Designing a nanobody against a bacterial toxin

A glutamate on a helix stands out at this site on a bacterial toxin, a negative charge among lysines, leucines and isoleucines. The binder is a nanobody, and each variant is compared with the reference, the best design so far. None of these nanobodies has been made or assayed, so structures and binding effects alike are predictions.

The toxin sequence, possibly a single domain: MIANLLEVNQIKLSIQSKKNEVINFLEKLNAILCDNDFNADTDIILIRKKKKKEEEPFSTPYTLLDLDYDVSDVINRLKELTLEEYAETLIDKDDLNPPLLFVFGKELKEKQIYVKVKVKGNRRKHVLCVSFHYAKEKMSFPYA

The starting nanobody: EVQLVESGGGLVQAGGSLRLSCVASGIDYNLKAMAWYRQPPGNERDWVATIFGEYIFYADSVKGRFTVSRDNAKNTLYLQMNSLEPEDTATYYCWDLIREIWGQGTLVTVSS

Co-folded model of the target and the binder:
């Protein structure tokens, strides 16, 4: 019996998107966030995933509490994302059909914030912010 | 702006084969994150396959029969379809996962 076979399914699959692809993503992201009809209750979802105790300082709930951030603060930081802050593009191994996940690193004072975000939806697009937390390891930026 | 143009569709008998092409045009693009979808007559689009970096994933209904490949020199994504069945009848689309754009589609009809 192979009890640990599922550990392979946790491997992130990553590519480096080209500059114009990241710029295109940022334009789509800001088209939603800066729309005159933007509604934070429907147009953005912020995932607040808890982590194990030793990784808790690198979780979204912990980070938001430590920063005293609400959703509006997160929205403002997402509006500020730049090409130079881009790190990588990910696909969820368990969901091969969705829009891709874009990873950015945002410097806030003396700490680096790991931001993982995508744009979802068919007719009405919305922002899904999957991660907004202190980075566990130093991030690299291919276009900095 | 990238544009995607599919071709290679047509009428084929069950058990036959077709090779679809998706040509990407535009400046400074790559084929690292692409997918094939199909839309059977009167139905929603169904996922067929995804290529992401060096990884390729297939829907269960096409595994072993369909093969995705790419030729970066020609900016072309391919779908080799073997052992075709009438249920494979659909308009086939390529999809750019990064830019989220569709091609125009190419019709595949598999007769019994």
């Amino acid at each position: 019996m192979i009890a640990n076979l599922l550990e392979v399914n946790q491997i992130k699959l990553s590519i480096q998107s080209k500059k114009n692809e990241v710029i295109n993503f940022l334009e789509k992201l800001n088209a939603i966030l800066c729309d005159n009809d933007f509604n934070a209750d429907t147009d953005i979802i912020l995932i607040r995933k808890k982590k194990k105790k030793e990784e808790e300082p690198f979780s979204t709930p912990y980070t938001l509490l430590d920063l005293d951030y609400d959703v509006s603060d997160v929205i403002n930081r997402l509006k500020e994302l730049t090409l130079e802050e881009y790190a990588e593009t990910l696909i969820d191994k368990d969901d091969l059909n969705p829009p891709l996940l874009f990873v950015f690193g945002k410097e806030l004072k003396e700490k680096q914030i790991y931001v993982k975000v995508k744009v979802k939806g068919n007719r009405r697009k919305h922002v899904l912010c999957v991660s907004f937390h202190y980075a566990k390891e130093k991030m690299s930026f291919p276009y900095a | 702006e990238v544009q995607l143009v599919e071709s290679g569709g047509g009428l084929v008998q069950a058990g036959g084969s077709l090779r679809l092409s998706c040509v990407a045009s535009g400046i400074d693009y790559n084929l690292k994150a692409m997918a094939w979808y199909r839309q059977p007559p009167g139905n929603e689009r169904d996922w067929v396959a995804t290529i992401f970096g060096e990884y390729i994933f297939y829907a269960d209904s096409v595994k072993g029969r369909f093969t995705v490949s790419r030729d970066n020199a020609k900016n072309t994504l391919y779908l080799q379809m073997n052992s075709l069945e009438p249920e494979d009848t659909a308009t086939y689309y390529c999809w750019d996962l990064i830019r989220e754009i569709w091609g125009q589609g190419t019709l595949v009809t598999v007769s019994s």

Numbering runs sequentially along each chain, with no antibody scheme, and all edits are to the nanobody. At the start, its CDR1 loop meets toxin Ile15, Lys18 and Asn20. CDR2 lays Phe52 across toxin Leu13, Ser14, Ile15, Leu90, Ile91 and Leu100, while CDR3 reaches the helix glutamate, Glu21.

1. Problem: What happens with serine in place of Asp28, lysine in place of Tyr29 and glycine in place of Thr50? Solution: The variant is predicted to diminish binding sharply. In the reference, Asp28 forms a salt bridge with toxin Lys18, Tyr29 has no steady partner, and Thr50 grazes toxin Ile91 and Leu96. The variant cannot be placed reliably, so the contacts single out no cause.

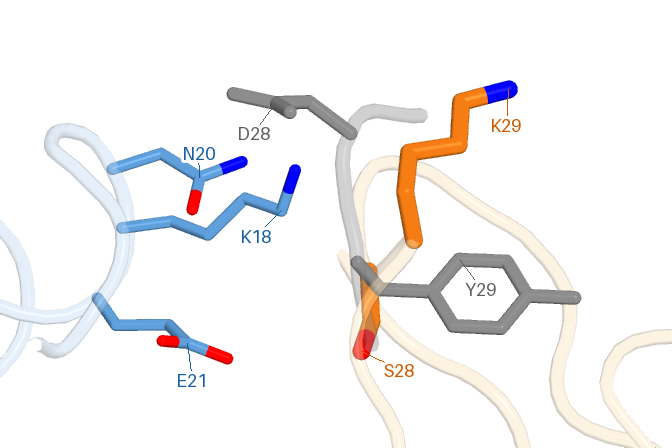
Serine in place of Asp28 and lysine in place of Tyr29 are overlaid on the reference pose, with old side chains gray, new ones orange, and toxin Lys18, Asn20 and Glu21 blue. Only one of the repeated predictions is pictured each time, with dashes for its possible hydrogen bonds; a bond that most other predictions lack is treated as absent in the text.

2. Problem: How does histidine in place of Lys32 fare in CDR1? Solution: Predicted binding is essentially unchanged. Histidine rests against toxin Ile15 as lysine does, suggesting that a ring and a long carbon chain serve similarly here. Nanobody Arg99 loses its packing against toxin Glu21, and the reference keeps Lys32.

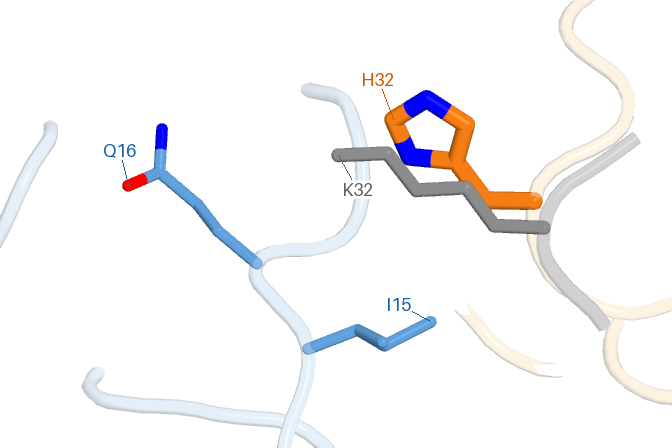
Histidine in place of Lys32 is shown with toxin Ile15 and Gln16.

3. Problem: What about leucine in place of Phe52 and tryptophan in place of Tyr55, both in CDR2? Solution: Together they are predicted to diminish binding greatly. Phe52 covers a largely hydrophobic patch on the toxin's strands, and Tyr55 leans on toxin Leu13. The variant has no dependable pose. Both replacements are hydrophobic too, so shape may matter as much as greasiness.

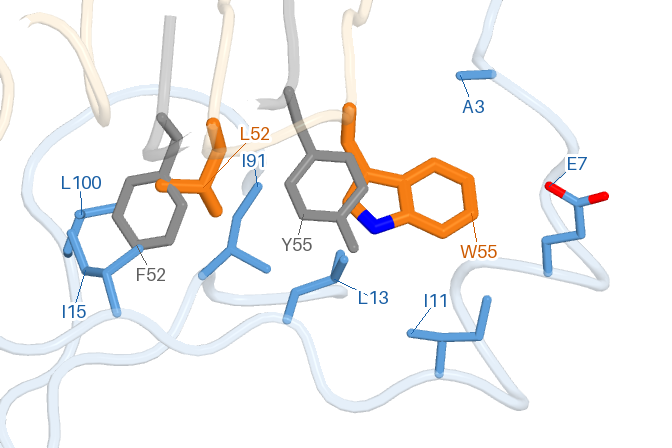
Leucine in place of Phe52 and tryptophan in place of Tyr55 appear with toxin residues including Leu13, Ile15 and Ile91.

4. Problem: What comes of aspartate in place of Thr50, methionine in place of Phe52 and tyrosine in place of Arg99? Solution: Binding is predicted to diminish steeply. The edits remove the Phe52 ring and the salt bridge from Arg99 to toxin Glu21, and put a charge where Thr50 skims toxin Ile91 and Leu96. Any of these could contribute, and the new contacts are uncertain.

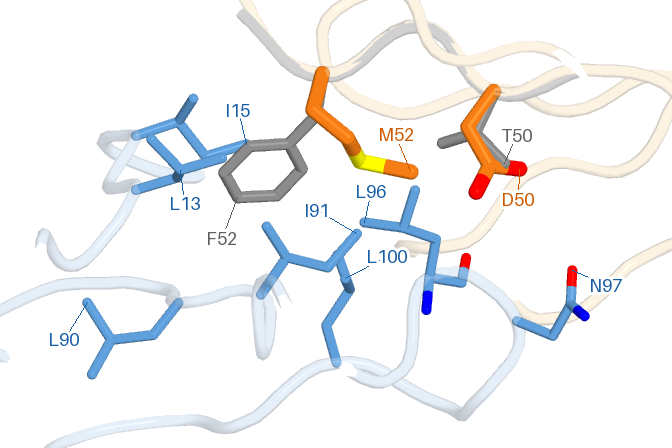
Methionine in place of Phe52 and aspartate in place of Thr50 are overlaid on the reference pose near toxin Ile91, Leu96 and Leu100.

5. Problem: How does CDR2 respond to isoleucine in place of Phe52 and arginine in place of Gly53? Solution: This pair is predicted to diminish binding. A branched chain replaces the flat ring, and a long, charged one replaces a glycine that just brushes toxin Ile15. Either might suit the hydrophobic patch poorly, but no trustworthy pose emerges to show which.

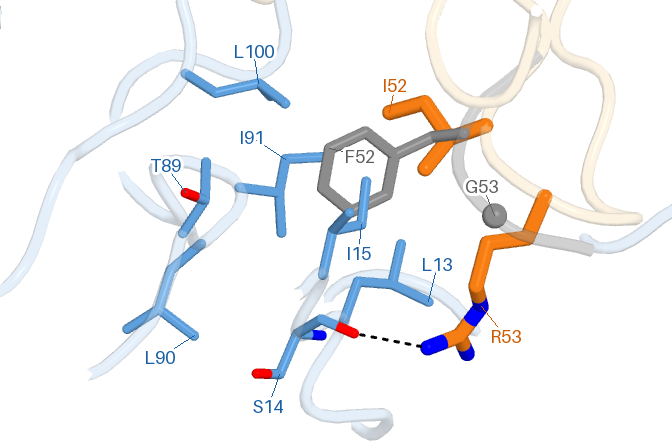
Isoleucine in place of Phe52 and arginine in place of Gly53 are drawn with toxin Leu13, Ile15 and Ile91.

6. Problem: What does glycine in place of Phe52 do alone? Solution: It is predicted to diminish binding severely, leaving the nanobody without a well-defined position. Glycine has no side chain to cover toxin Leu13, Ile15, Ile91 and their neighbors. This variant isolates position 52, and suggests that burying these residues under the ring anchors the complex.

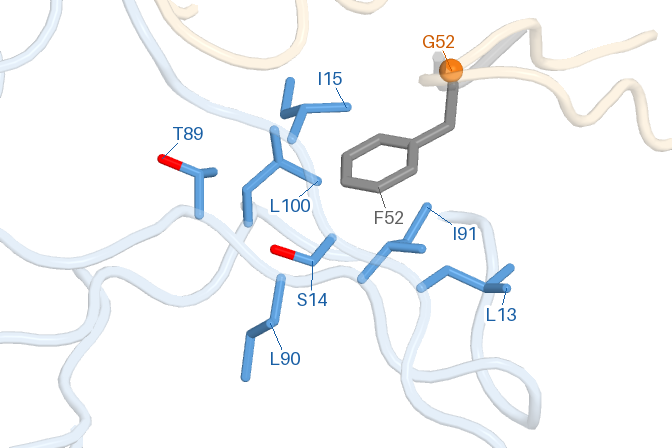
Glycine in place of Phe52 is overlaid on the reference pose beside toxin Leu13, Ile15, Ile91 and Leu100.

7. Problem: What follows from asparagine in place of Tyr55 and phenylalanine in place of Ile98? Solution: The prediction is diminished binding. In the reference, Tyr55 touches toxin Leu13, while Ile98 in CDR3 sits against toxin Glu21 and Leu100. Small, polar asparagine may cover a leucine less well, but the pose is uncertain and the edits cannot be separated.

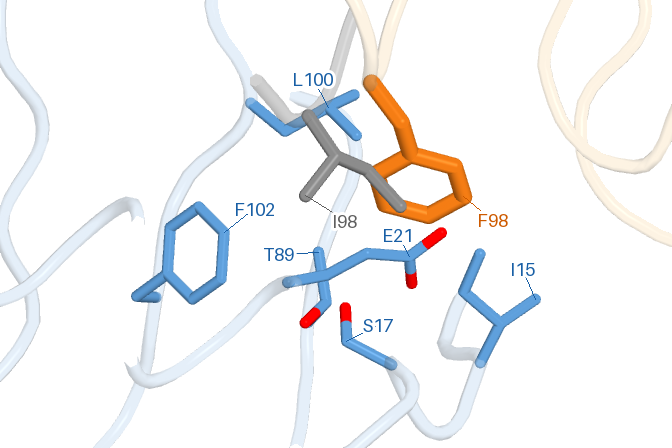
Phenylalanine in place of Ile98 appears with toxin Glu21, Leu100 and Phe102.

8. Problem: What is the effect of valine in place of Ile98? Solution: The edit is predicted to boost binding, and this variant becomes the reference. Valine, one carbon smaller, still meets toxin Glu21 and Leu100. Nanobody Asp96 now lies near toxin Glu21, a normally unfavorable pairing of like charges, so the contacts do not explain the gain.

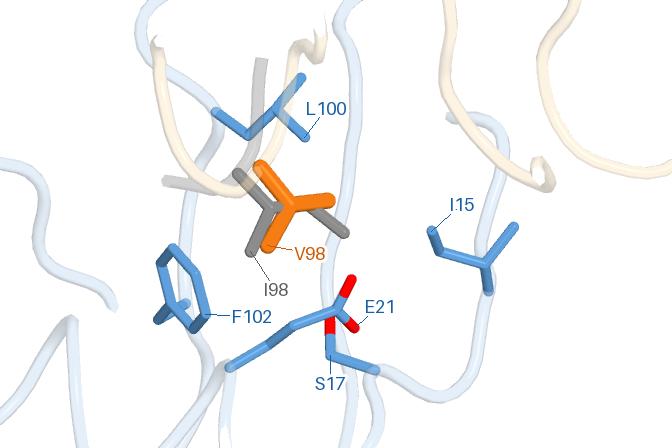
Valine in place of Ile98 is shown with toxin Glu21, Leu100 and Phe102.

9. Problem: What about aspartate in place of Asn30, proline in place of Phe52 and isoleucine in place of Arg99? Solution: These edits are predicted to diminish binding greatly, and the modelled complex is unreliable. Aspartate could in principle attract toxin Lys18, which Asn30 touches. However, proline lacks the broad face of Phe52, and isoleucine cannot reproduce the side-chain bonds from Arg99 to toxin Asn20 and Glu21.

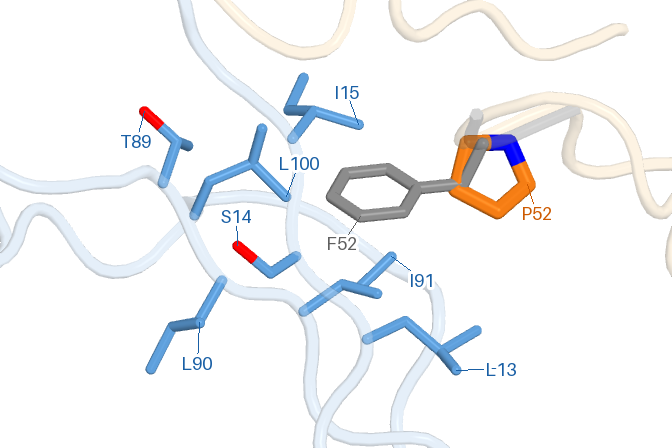
Proline in place of Phe52 is overlaid on the reference pose near toxin Leu13, Ile15 and Ile91.

10. Problem: How does aspartate in place of Asn30 fare alongside tyrosine in place of Phe52? Solution: Predicted binding diminishes sharply, with no settled pose. Tyrosine keeps the ring but adds a hydroxyl, which may be costly to bury among the toxin's leucines and isoleucines. The charge introduced at position 30, next to toxin Lys18 in the reference, could also be responsible.

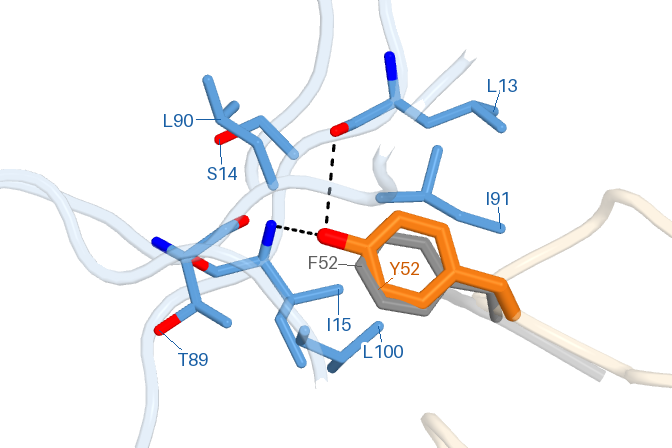
Tyrosine in place of Phe52 is drawn with toxin Leu13, Ile15, Ile91 and Leu100.

11. Problem: What results from leucine in place of Tyr29, isoleucine in place of Ala33 and methionine in place of Phe52? Solution: The combination is predicted to diminish binding heavily. Tyr29 only skims toxin Lys18, and Ala33 grazes toxin Ile15 and Leu100, so trading the well-packed ring for flexible methionine is the likeliest cause. Without a reliable pose, crowding at position 33 remains possible too.

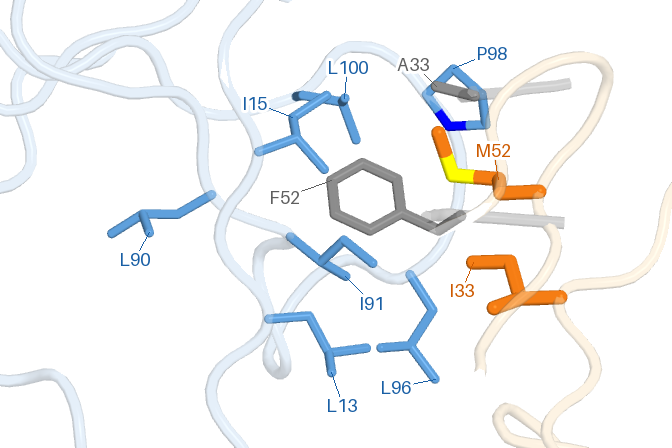
Methionine in place of Phe52 and isoleucine in place of Ala33 appear with toxin Ile15, Ile91 and Leu100.

12. Problem: How does CDR3 respond to tyrosine in place of Val98 and tryptophan in place of Arg99? Solution: A boost in binding is predicted, and both edits carry forward. Tyr98 keeps valine's contacts, reaches toxin Phe102, hydrogen-bonds to toxin Ser17 and makes backbone hydrogen bonds with toxin Asn24 and Lys28. Trp99 gives up arginine's salt bridge and hydrogen bonds to lie against toxin Asn20 and Asn24. The pose shifts, bringing Phe52 against toxin Thr89 and costing contacts with toxin Leu96 and Asn97. Tyrosine's ring and hydroxyl seem suited to this partly polar surface, though the credit belongs to the pair.

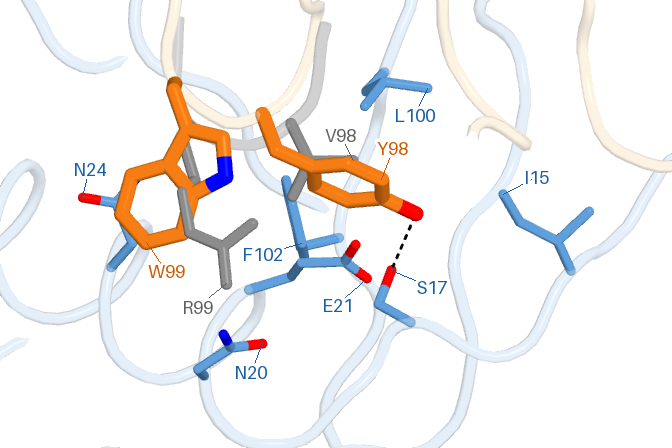
Tyrosine in place of Val98 and tryptophan in place of Arg99 are shown with toxin Ser17, Asn20, Glu21, Asn24 and Phe102.

13. Problem: What happens with glycine in place of Asp28, serine in place of Asn30 and tyrosine in place of Leu97? Solution: The set is predicted to boost binding and joins the reference. Gly28 loses the salt bridge to toxin Lys18, while Ser30 stays against that lysine and adds a hydrogen bond to toxin Glu21. Tyr97, like leucine, contacts toxin Pro99 and Leu100. The new bond may help, and the salt bridge appears dispensable in this setting.

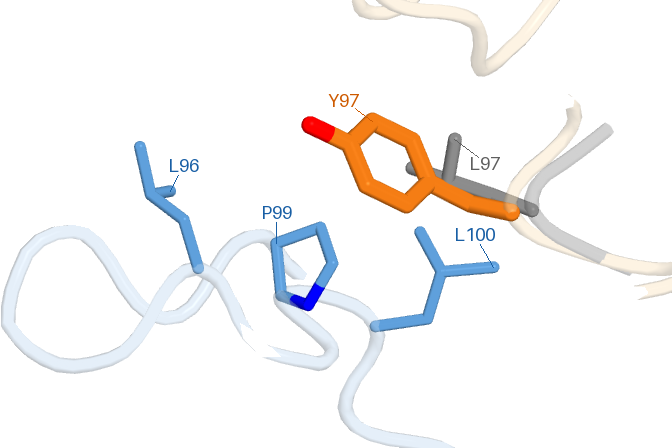
Tyrosine in place of Leu97 is drawn with toxin Leu96, Pro99 and Leu100.

14. Problem: What comes of asparagine in place of Lys32 and tryptophan in place of Phe57? Solution: Predicted binding gets a boost, and both edits are kept. Lys32 touches toxin Ile15 and bonds to the backbone of toxin Gln16, whereas Asn32 hydrogen-bonds to toxin Glu21. Trp57 retains toxin Leu13 and Ile91, and its larger ring extends to toxin Lys93. Nanobody Tyr97 also gains toxin Ile91, while some contacts elsewhere lapse. The new bond, the wider coverage or both may account for the gain.

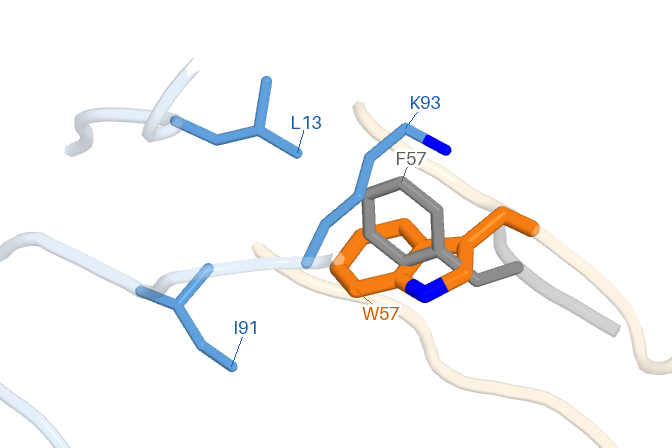
Tryptophan in place of Phe57 appears with toxin Leu13, Ile91 and Lys93.

15. Problem: What about threonine in place of Ser30, valine in place of Tyr55 and leucine in place of Tyr98? Solution: This variant is predicted to diminish binding greatly. Thr30 loses the hydrogen bond to toxin Glu21, and Val55 keeps toxin Leu13 but loses Ile15. Leu98 still meets toxin Glu21 and Leu100, but lacks tyrosine's hydrogen bonds and its reach to toxin Phe102. The salt bridge from nanobody Glu100 to toxin Lys125 also goes. These losses probably add up.

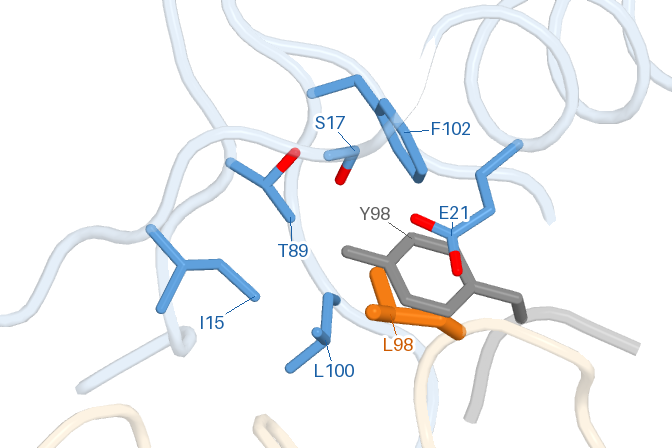
Leucine in place of Tyr98 is shown with toxin Ser17, Glu21, Leu100 and Phe102.

16. Problem: What follows from asparagine in place of Tyr55 and phenylalanine in place of Trp57? Solution: Binding is predicted to diminish. Asn55 leaves toxin Leu13 and Ile15 for toxin Ile11 and a hydrogen bond to the backbone of toxin Lys12. Phe57 merely brushes toxin Leu13, losing Ile91 and Lys93. The new polar contact apparently does not repay the lost hydrophobic cover.

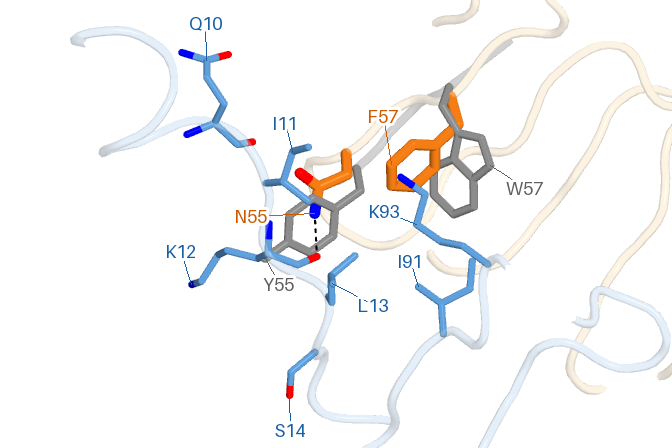
Phenylalanine in place of Trp57 and asparagine in place of Tyr55 are drawn with toxin Ile11, Lys12, Leu13, Ile91 and Lys93.

The best design is variant 14, which is predicted to bind far better than the starting nanobody. It carries the new residues Gly28, Ser30, Asn32, Trp57, Tyr97, Tyr98 and Trp99.

Its sequence: EVQLVESGGGLVQAGGSLRLSCVASGIGYSLNAMAWYRQPPGNERDWVATIFGEYIWYADSVKGRFTVSRDNAKNTLYLQMNSLEPEDTATYYCWDYYWEIWGQGTLVTVSS

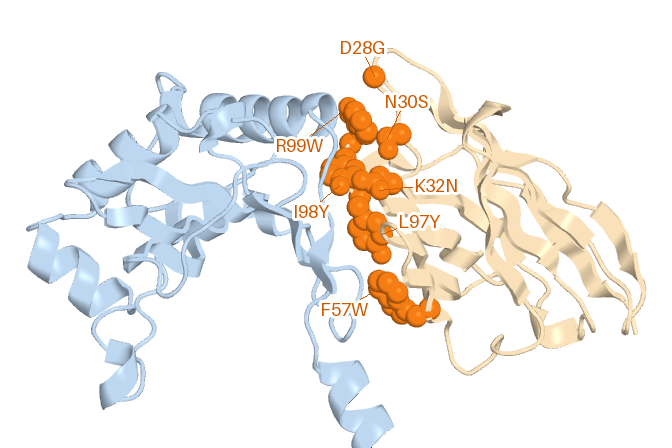
The whole final complex shows the toxin in pale blue and the nanobody in pale orange, with side chains that differ from the start as orange spheres.

Against this toxin, the predictions favor aromatic cover for the hydrophobic patch around its Leu13, Ile15, Ile91 and Leu100. Nanobody Phe52 is central, supported by Tyr55, Trp57 and Tyr97. At the helix, they favor tyrosine at nanobody position 98, where it both packs and hydrogen-bonds, together with tryptophan at 99. Small polar side chains at 30 and 32 join Tyr98 in bonding to toxin Glu21, while nanobody Glu100 pairs with toxin Lys28 and Lys125. The retained edits arrive in groups, so their individual worth is uncertain.

The predictions argue most strongly against replacing Phe52, since every variant without it fares worse, even one with tyrosine there. They also disfavor combinations that replace Tyr55, including those that shrink Trp57 or Tyr98. The starting salt bridges from Asp28 and Arg99, by contrast, appear tradeable for new packing and hydrogen bonds.